# Reading a minibinder interface on GTP cyclohydrolase II

The binder covers a largely helical surface of GTP cyclohydrolase II, where aromatic and aliphatic side chains lie among a few charged ones.

Target sequence: MSFTRIIDSFKNEYRWLSNFWVYDEKTGMTVEHHYQAAKATNAEDYSRILMAPNPYEAKKLGGQIVCRSDWNDVKLVLMEYFVKEKFIWNAQLAAKLKATSDALLVEGNTWGDKFWGVCDGEGQNHLGKILMRVRDEFL

The starting design is a minibinder of 63 residues: MTEALKNMTREQRRELYRLVRKAKREGKSYVELFQLVQSYFKEHGLPGFSIDTFLEVMARIRQ

Predicted complex (target, then binder):
Amino acid sequence: MSFTRIIDSFKNEYRWLSNFWVYDEKTGMTVEHHYQAAKATNAEDYSRILMAPNPYEAKKLGGQIVCRSDWNDVKLVLMEYFVKEKFIWNAQLAAKLKATSDALLVEGNTWGDKFWGVCDGEGQNHLGKILMRVRDEFL
Amino acid sequence: MTEALKNMTREQRRELYRLVRKAKREGKSYVELFQLVQSYFKEHGLPGFSIDTFLEVMARIRQ
């Protein structure tokens, strides 16, 4: 696999790649809201997380609710769906993602997430893989 | 397709998708869209509504 460059931090000019990016200013909606809400086993928890005032509160609530028992089986598919929706329905964001061309996208982090990203040089980088799949296969 | 959607008639699915597409075009929030689908299932006595059912409806109306 060949990449012309690496984007390994979803900060500053690449902040819009983050799941915490508000992509609907009317509602404050983020991918994080959708991801955390999808853990819910009932309508009340689902709605409460979607209505969180920011993605940090959505994440906090998602850690407090009773999580669906099959979460580890579905979280990858659901994350891909939510990330895809963020980009295919928002033309400006879609254009920015396409403009990364064939760059390697890596969610570098300092908080230890080695499933979705890379920390201390280690990780599966599932979020980066999803972003590149959306860019290359759906845009 | 989830069992909940498979158990609907084709006409019920078409009507539900139309209602949700219309509400989405009108700028309804995701919570309002969720409540719309949930209410449709309740009002028509349709079993098996879940969050996954709603997410599948949202995926289907994209097409």

The binder's third helix meets target residues H34, A43, Y46, L50 and M51. Its fourth helix also touches Y46, and reaches A40, R68, Y81, F82, E85 and W89.

All structures and changes in binding described here come from a computer model's assessment of predicted interfaces, not from experiments. Each variant is made from the best design so far and compared with it. Mutations always refer to the binder.

## Y30R

Y30R ranks lower than the starting design. The binder's tyrosine lies against target H34, whereas the arginine variant has no reliably modelled position on the target. A flexible, charged chain may be a poor substitute for a flat ring beside the histidine.

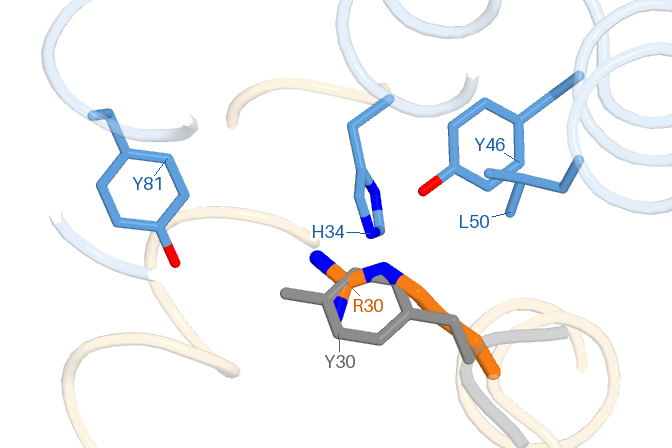
Y30R near target H34, Y46, L50 and Y81, with the old side chain in gray, the new one in orange and target residues in blue. Dashes in these pictures mark polar contacts in a single prediction; some don't hold up in repeat predictions, and the text doesn't count them.

## I51K

With I51K, predicted binding is much weaker. Binder I51 in the fourth helix rests on target A40 and Y46, and with lysine the model cannot settle on a complex. Placing a charge against a methyl group and an aromatic ring is probably costly.

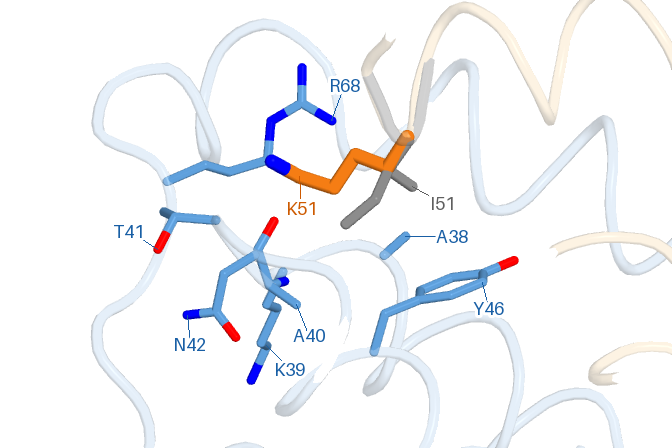
I51K laid onto the earlier design's pose, near target A40, N42 and Y46.

## L55V

L55V ranks far lower. The leucine reaches from the fourth helix to target F82, but the valine variant's placement is uncertain. Valine is also hydrophobic, so the likely problems are its shorter reach and a branched β-carbon that suits helices less well.

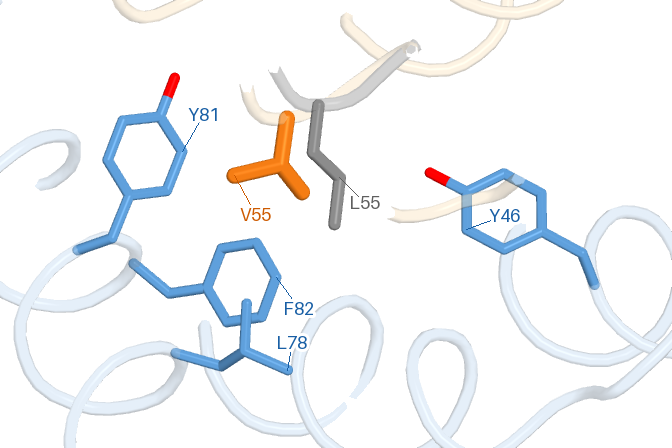
L55V with target Y46, L78, Y81 and F82.

## F34Y

Predicted binding falls sharply with F34Y. Binder F34 in the third helix sits against target A43 and Y46. Tyrosine adds only a hydroxyl, yet no dependable binding arrangement emerges. The site may lack room or a hydrogen-bond partner for that group.

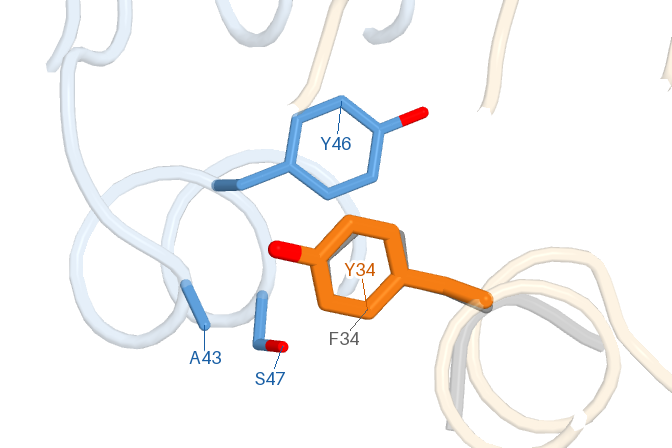
F34Y beside target A43, Y46 and S47.

## Y30Q/I51W/F54Y

The Y30Q/I51W/F54Y variant ranks much lower. Originally, binder Y30 contacts target H34, I51 contacts A40 and Y46, and F54 also leans on Y46. The mutations remove one ring, introduce a bulky one and make another more polar. The resulting complex is uncertain, and no single change can be blamed.

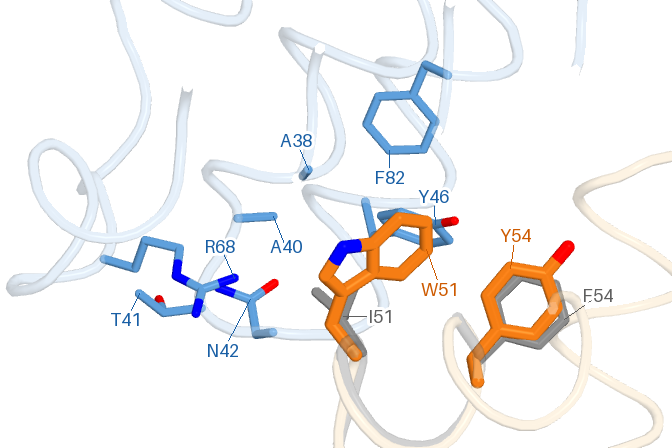
I51W and F54Y laid onto the earlier design's pose, near target A40, N42, Y46 and F82.

## D52E

D52E greatly weakens predicted binding. Binder D52 in the fourth helix forms a salt bridge with R68 on a target loop. Glutamate keeps the negative charge, but the model no longer places the binder with confidence. The extra methylene may put the carboxylate in an awkward position.

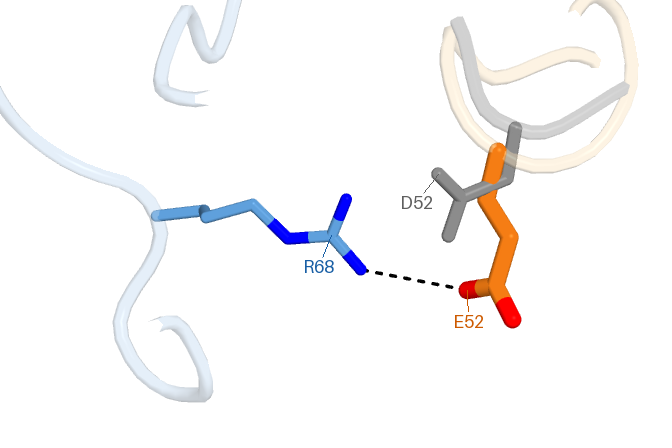
D52E and target R68.

## V31M/F34Y/D52W

Together, V31M/F34Y/D52W rank far lower. Binder V31 normally nestles against target L50 and M51, F34 against A43 and Y46, and D52 pairs with R68. The variant has no trustworthy modelled complex. F34Y is already damaging alone and tryptophan cannot form the salt bridge, so this says little about methionine at position 31.

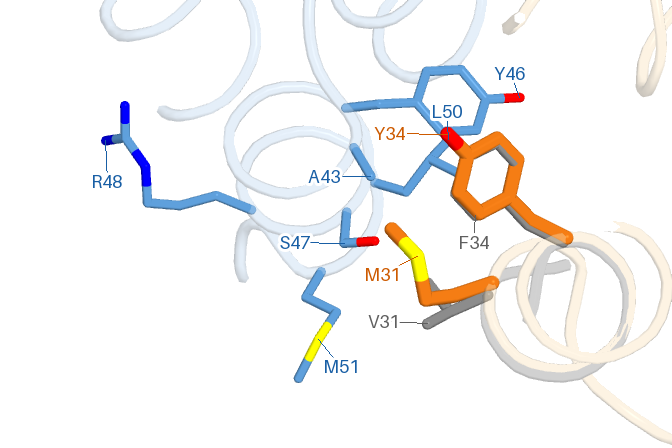
V31M and F34Y laid onto the earlier design's pose, near target A43, Y46, L50 and M51.

## F54I

For F54I, predicted binding is far weaker. The binder's phenylalanine lies against target Y46, and with isoleucine the binding arrangement becomes uncertain. Hydrophobicity alone seems insufficient here, perhaps because a branched chain cannot reproduce the broad surface of a ring.

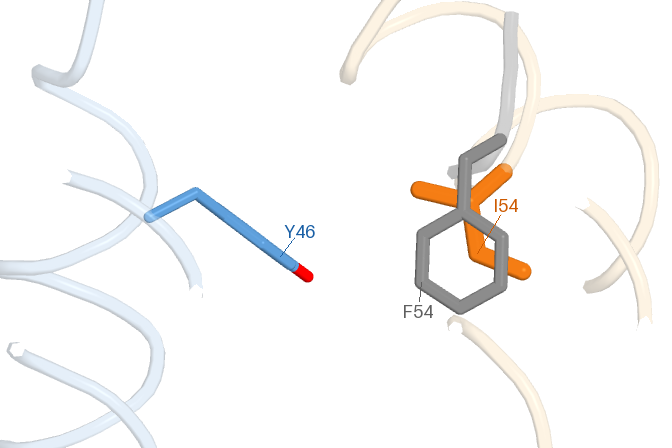
F54I beside target Y46.

## M58R

M58R ranks higher and becomes the best design so far. The methionine in the fourth helix only grazes target Y81. Arginine hydrogen-bonds to target H34, lies against H34 and F82, and forms a salt bridge with E85, while binder R62 loses its own bridge to E85. Arginine plausibly suits this mixed site because its long stem can cover aromatic surface while its charged tip finds polar partners.

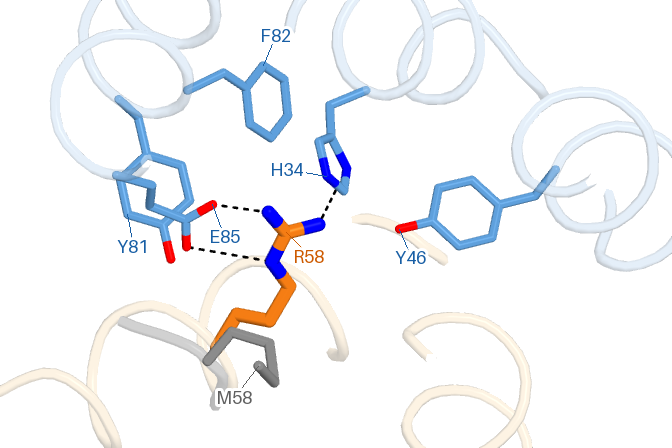
M58R among target H34, Y46, Y81, F82 and E85.

## Q38W

Adding Q38W to the M58R design makes predicted binding much weaker. Binder Q38 in the third helix just brushes target A43, and the tryptophan variant cannot be placed reliably. Losing so faint a contact hardly explains the drop, although the large ring may crowd the edge of the interface.

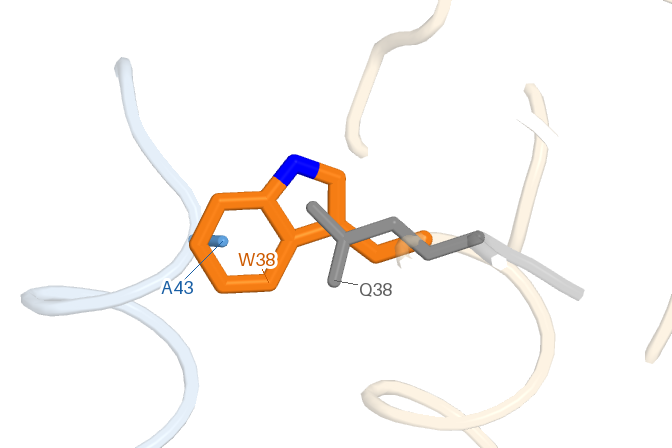
Q38W near target A43.

## R62A

R62A ranks far higher and is carried forward with M58R. Binder R62, near the end of the fourth helix, rests on target W89, whereas alanine only skims K84, E85, I88 and W89.

Elsewhere, binder K24 now lies against target W89, and R58 gains a hydrogen bond to Y46 and closer contact with E85. Binder V31 loses contact with target S47, and the backbone of A59 loses a hydrogen bond to Y81. One reading is that removing a long, positive neighbour lets R58 settle better and frees W89 for K24.

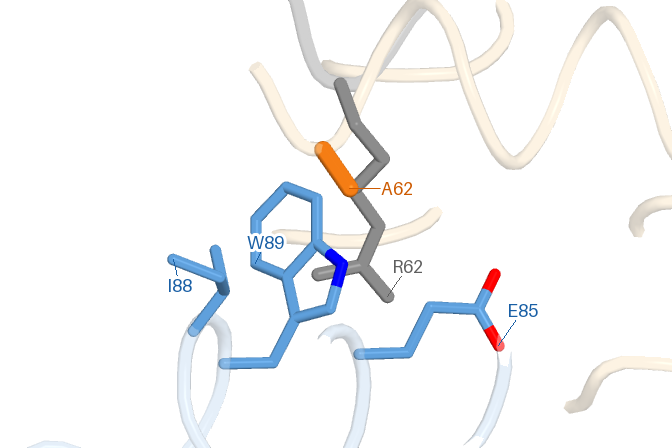
R62A with target E85, I88 and W89.

## R58S

With R58S, predicted binding drops steeply. Binder R58 now hydrogen-bonds to target H34 and Y46, contacts F82 and pairs with E85. Serine is short and uncharged, and its variant has no well-defined position on the target. Together with M58R, this suggests the site rewards both reach and positive charge.

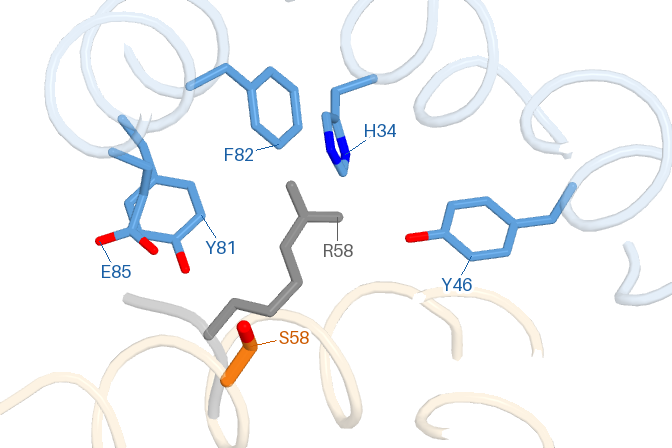
R58S among target H34, Y46, Y81, F82 and E85.

## F54L

F54L ranks much lower. Leucine still touches target Y46, as phenylalanine does, but binder R58 no longer rests against target H34 and F82. As with F54I, an aliphatic chain falls short, possibly because the ring both covers Y46 and helps position R58 one helical turn away.

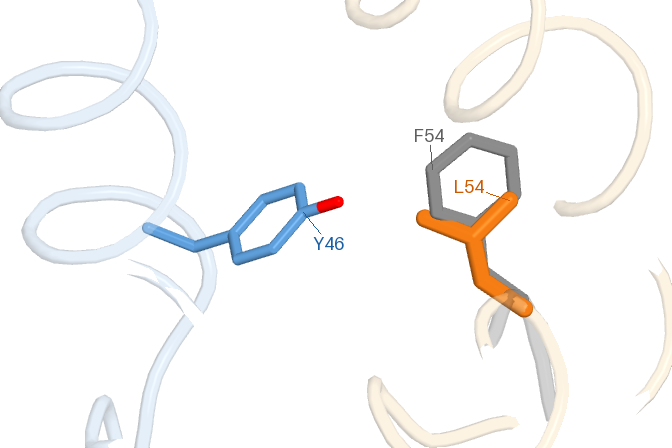
F54L beside target Y46.

## D52T

Predicted binding is far weaker with D52T. The aspartate's salt bridge to target R68 gives way to a faint contact from neutral threonine, and binder Y30 trades contact with target M29 for E85. Taken with D52E, the result suggests that this position needs both a negative charge and the right length.

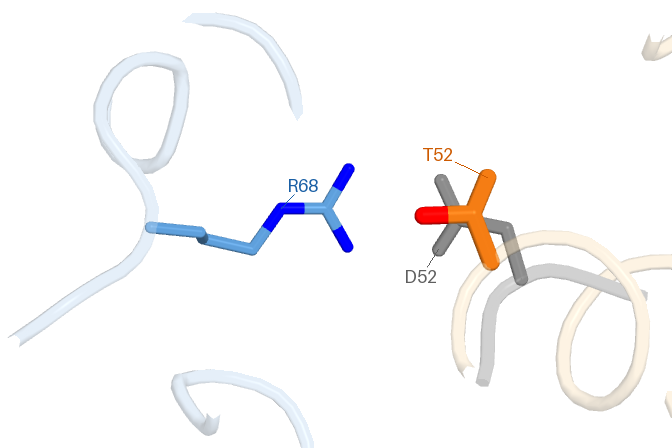
D52T and target R68.

## Q63K

Q63K ranks about the same and is not kept. The binder's terminal glutamine lightly touches target K84, while lysine has no lasting contact with the target. The backbone of binder G27 gains a hydrogen bond to target K26, with no clear benefit. This chain end probably contributes little.

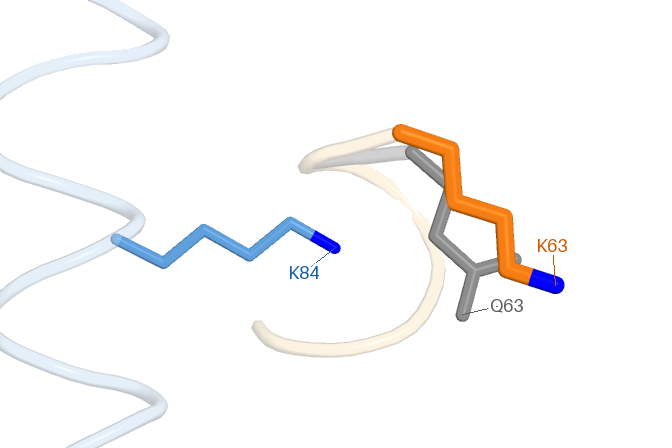
Q63K near target K84.

## I51K with R58 and A62 present

Applied to the M58R/R62A design, I51K again ranks far lower. Binder I51 here contacts target A40, N42 and Y46, and lysine once more leaves the complex uncertain. The gains around R58 do not appear to offset a charge in this largely nonpolar spot.

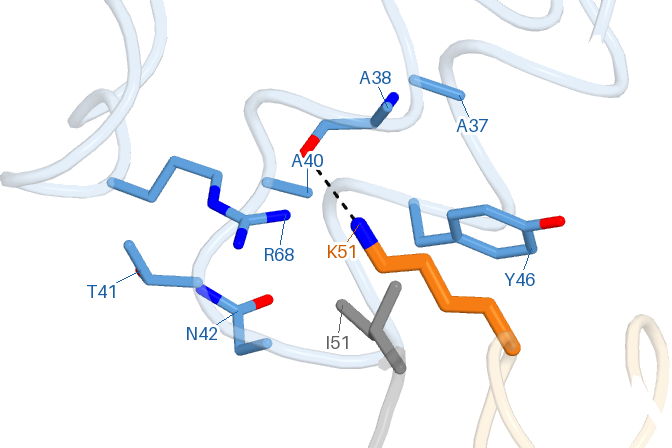
I51K near target A38, A40, N42 and Y46.

## Q38R/L55F/A59M

Q38R/L55F/A59M strengthens predicted binding, and all three mutations are kept. Binder Q38 has no persistent target contact at this stage, and arginine only brushes A43. Binder L55 touches target L78 and F82, while phenylalanine keeps these and also reaches A38 and Y46. At position 59, methionine rests on target Y81 as alanine does. Binder R58 stops lying against target H34 but retains its hydrogen bond.

Fuller filling of the hydrophobic space around position 55 would fit the poor result of L55V. However, none of these mutations is tested alone, so the gain belongs to the combination.

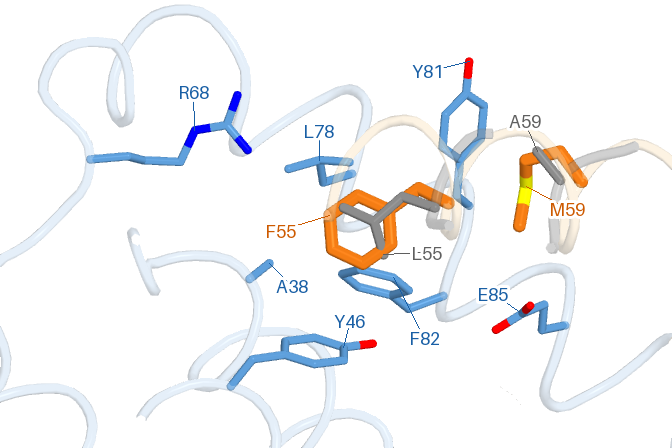
L55F and A59M with target A38, Y46, L78, Y81 and F82.

## The resulting design

The best design overall carries Q38R/L55F/M58R/A59M/R62A. It ranks far higher than the starting design, and its interface is predicted with confidence.

Final sequence: MTEALKNMTREQRRELYRLVRKAKREGKSYVELFQLVRSYFKEHGLPGFSIDTFFEVRMRIAQ

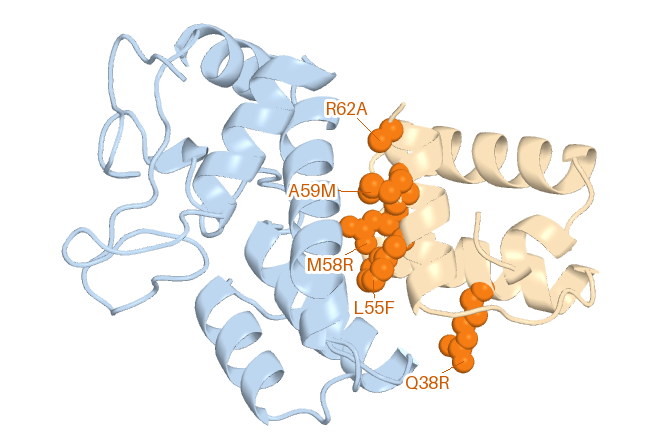
The whole final complex, with the target in pale blue, the binder in pale orange and side chains that differ from the start as orange spheres.

## What this target wants from a binder

The predictions favor a close-fitting hydrophobic cluster around target Y46, formed by binder F34, I51, F54 and F55. They prefer phenylalanine at 34 and 54, isoleucine over lysine at 51, and a sizeable nonpolar side chain at 55. Around this cluster, binder Y30 covers target M29 and H34, V31 meets L50 and M51, and M59 meets Y81, although positions 31 and 59 are never varied alone.

They also favor two well-placed charges: aspartate at binder position 52 for target R68, and arginine at 58 for target E85, H34 and Y46. Alongside R58, a small residue at 62 is preferred, with binder K24 and I61 covering target W89.

The changes to avoid, by these predictions, are positive charge at 30 or 51, a hydroxyl on the ring at 34, tryptophan at 38, aliphatic replacements at 54 and short side chains at 55 or 58. Even D52E and F34Y are strongly disfavored, so shape and reach appear to matter here as much as chemical class.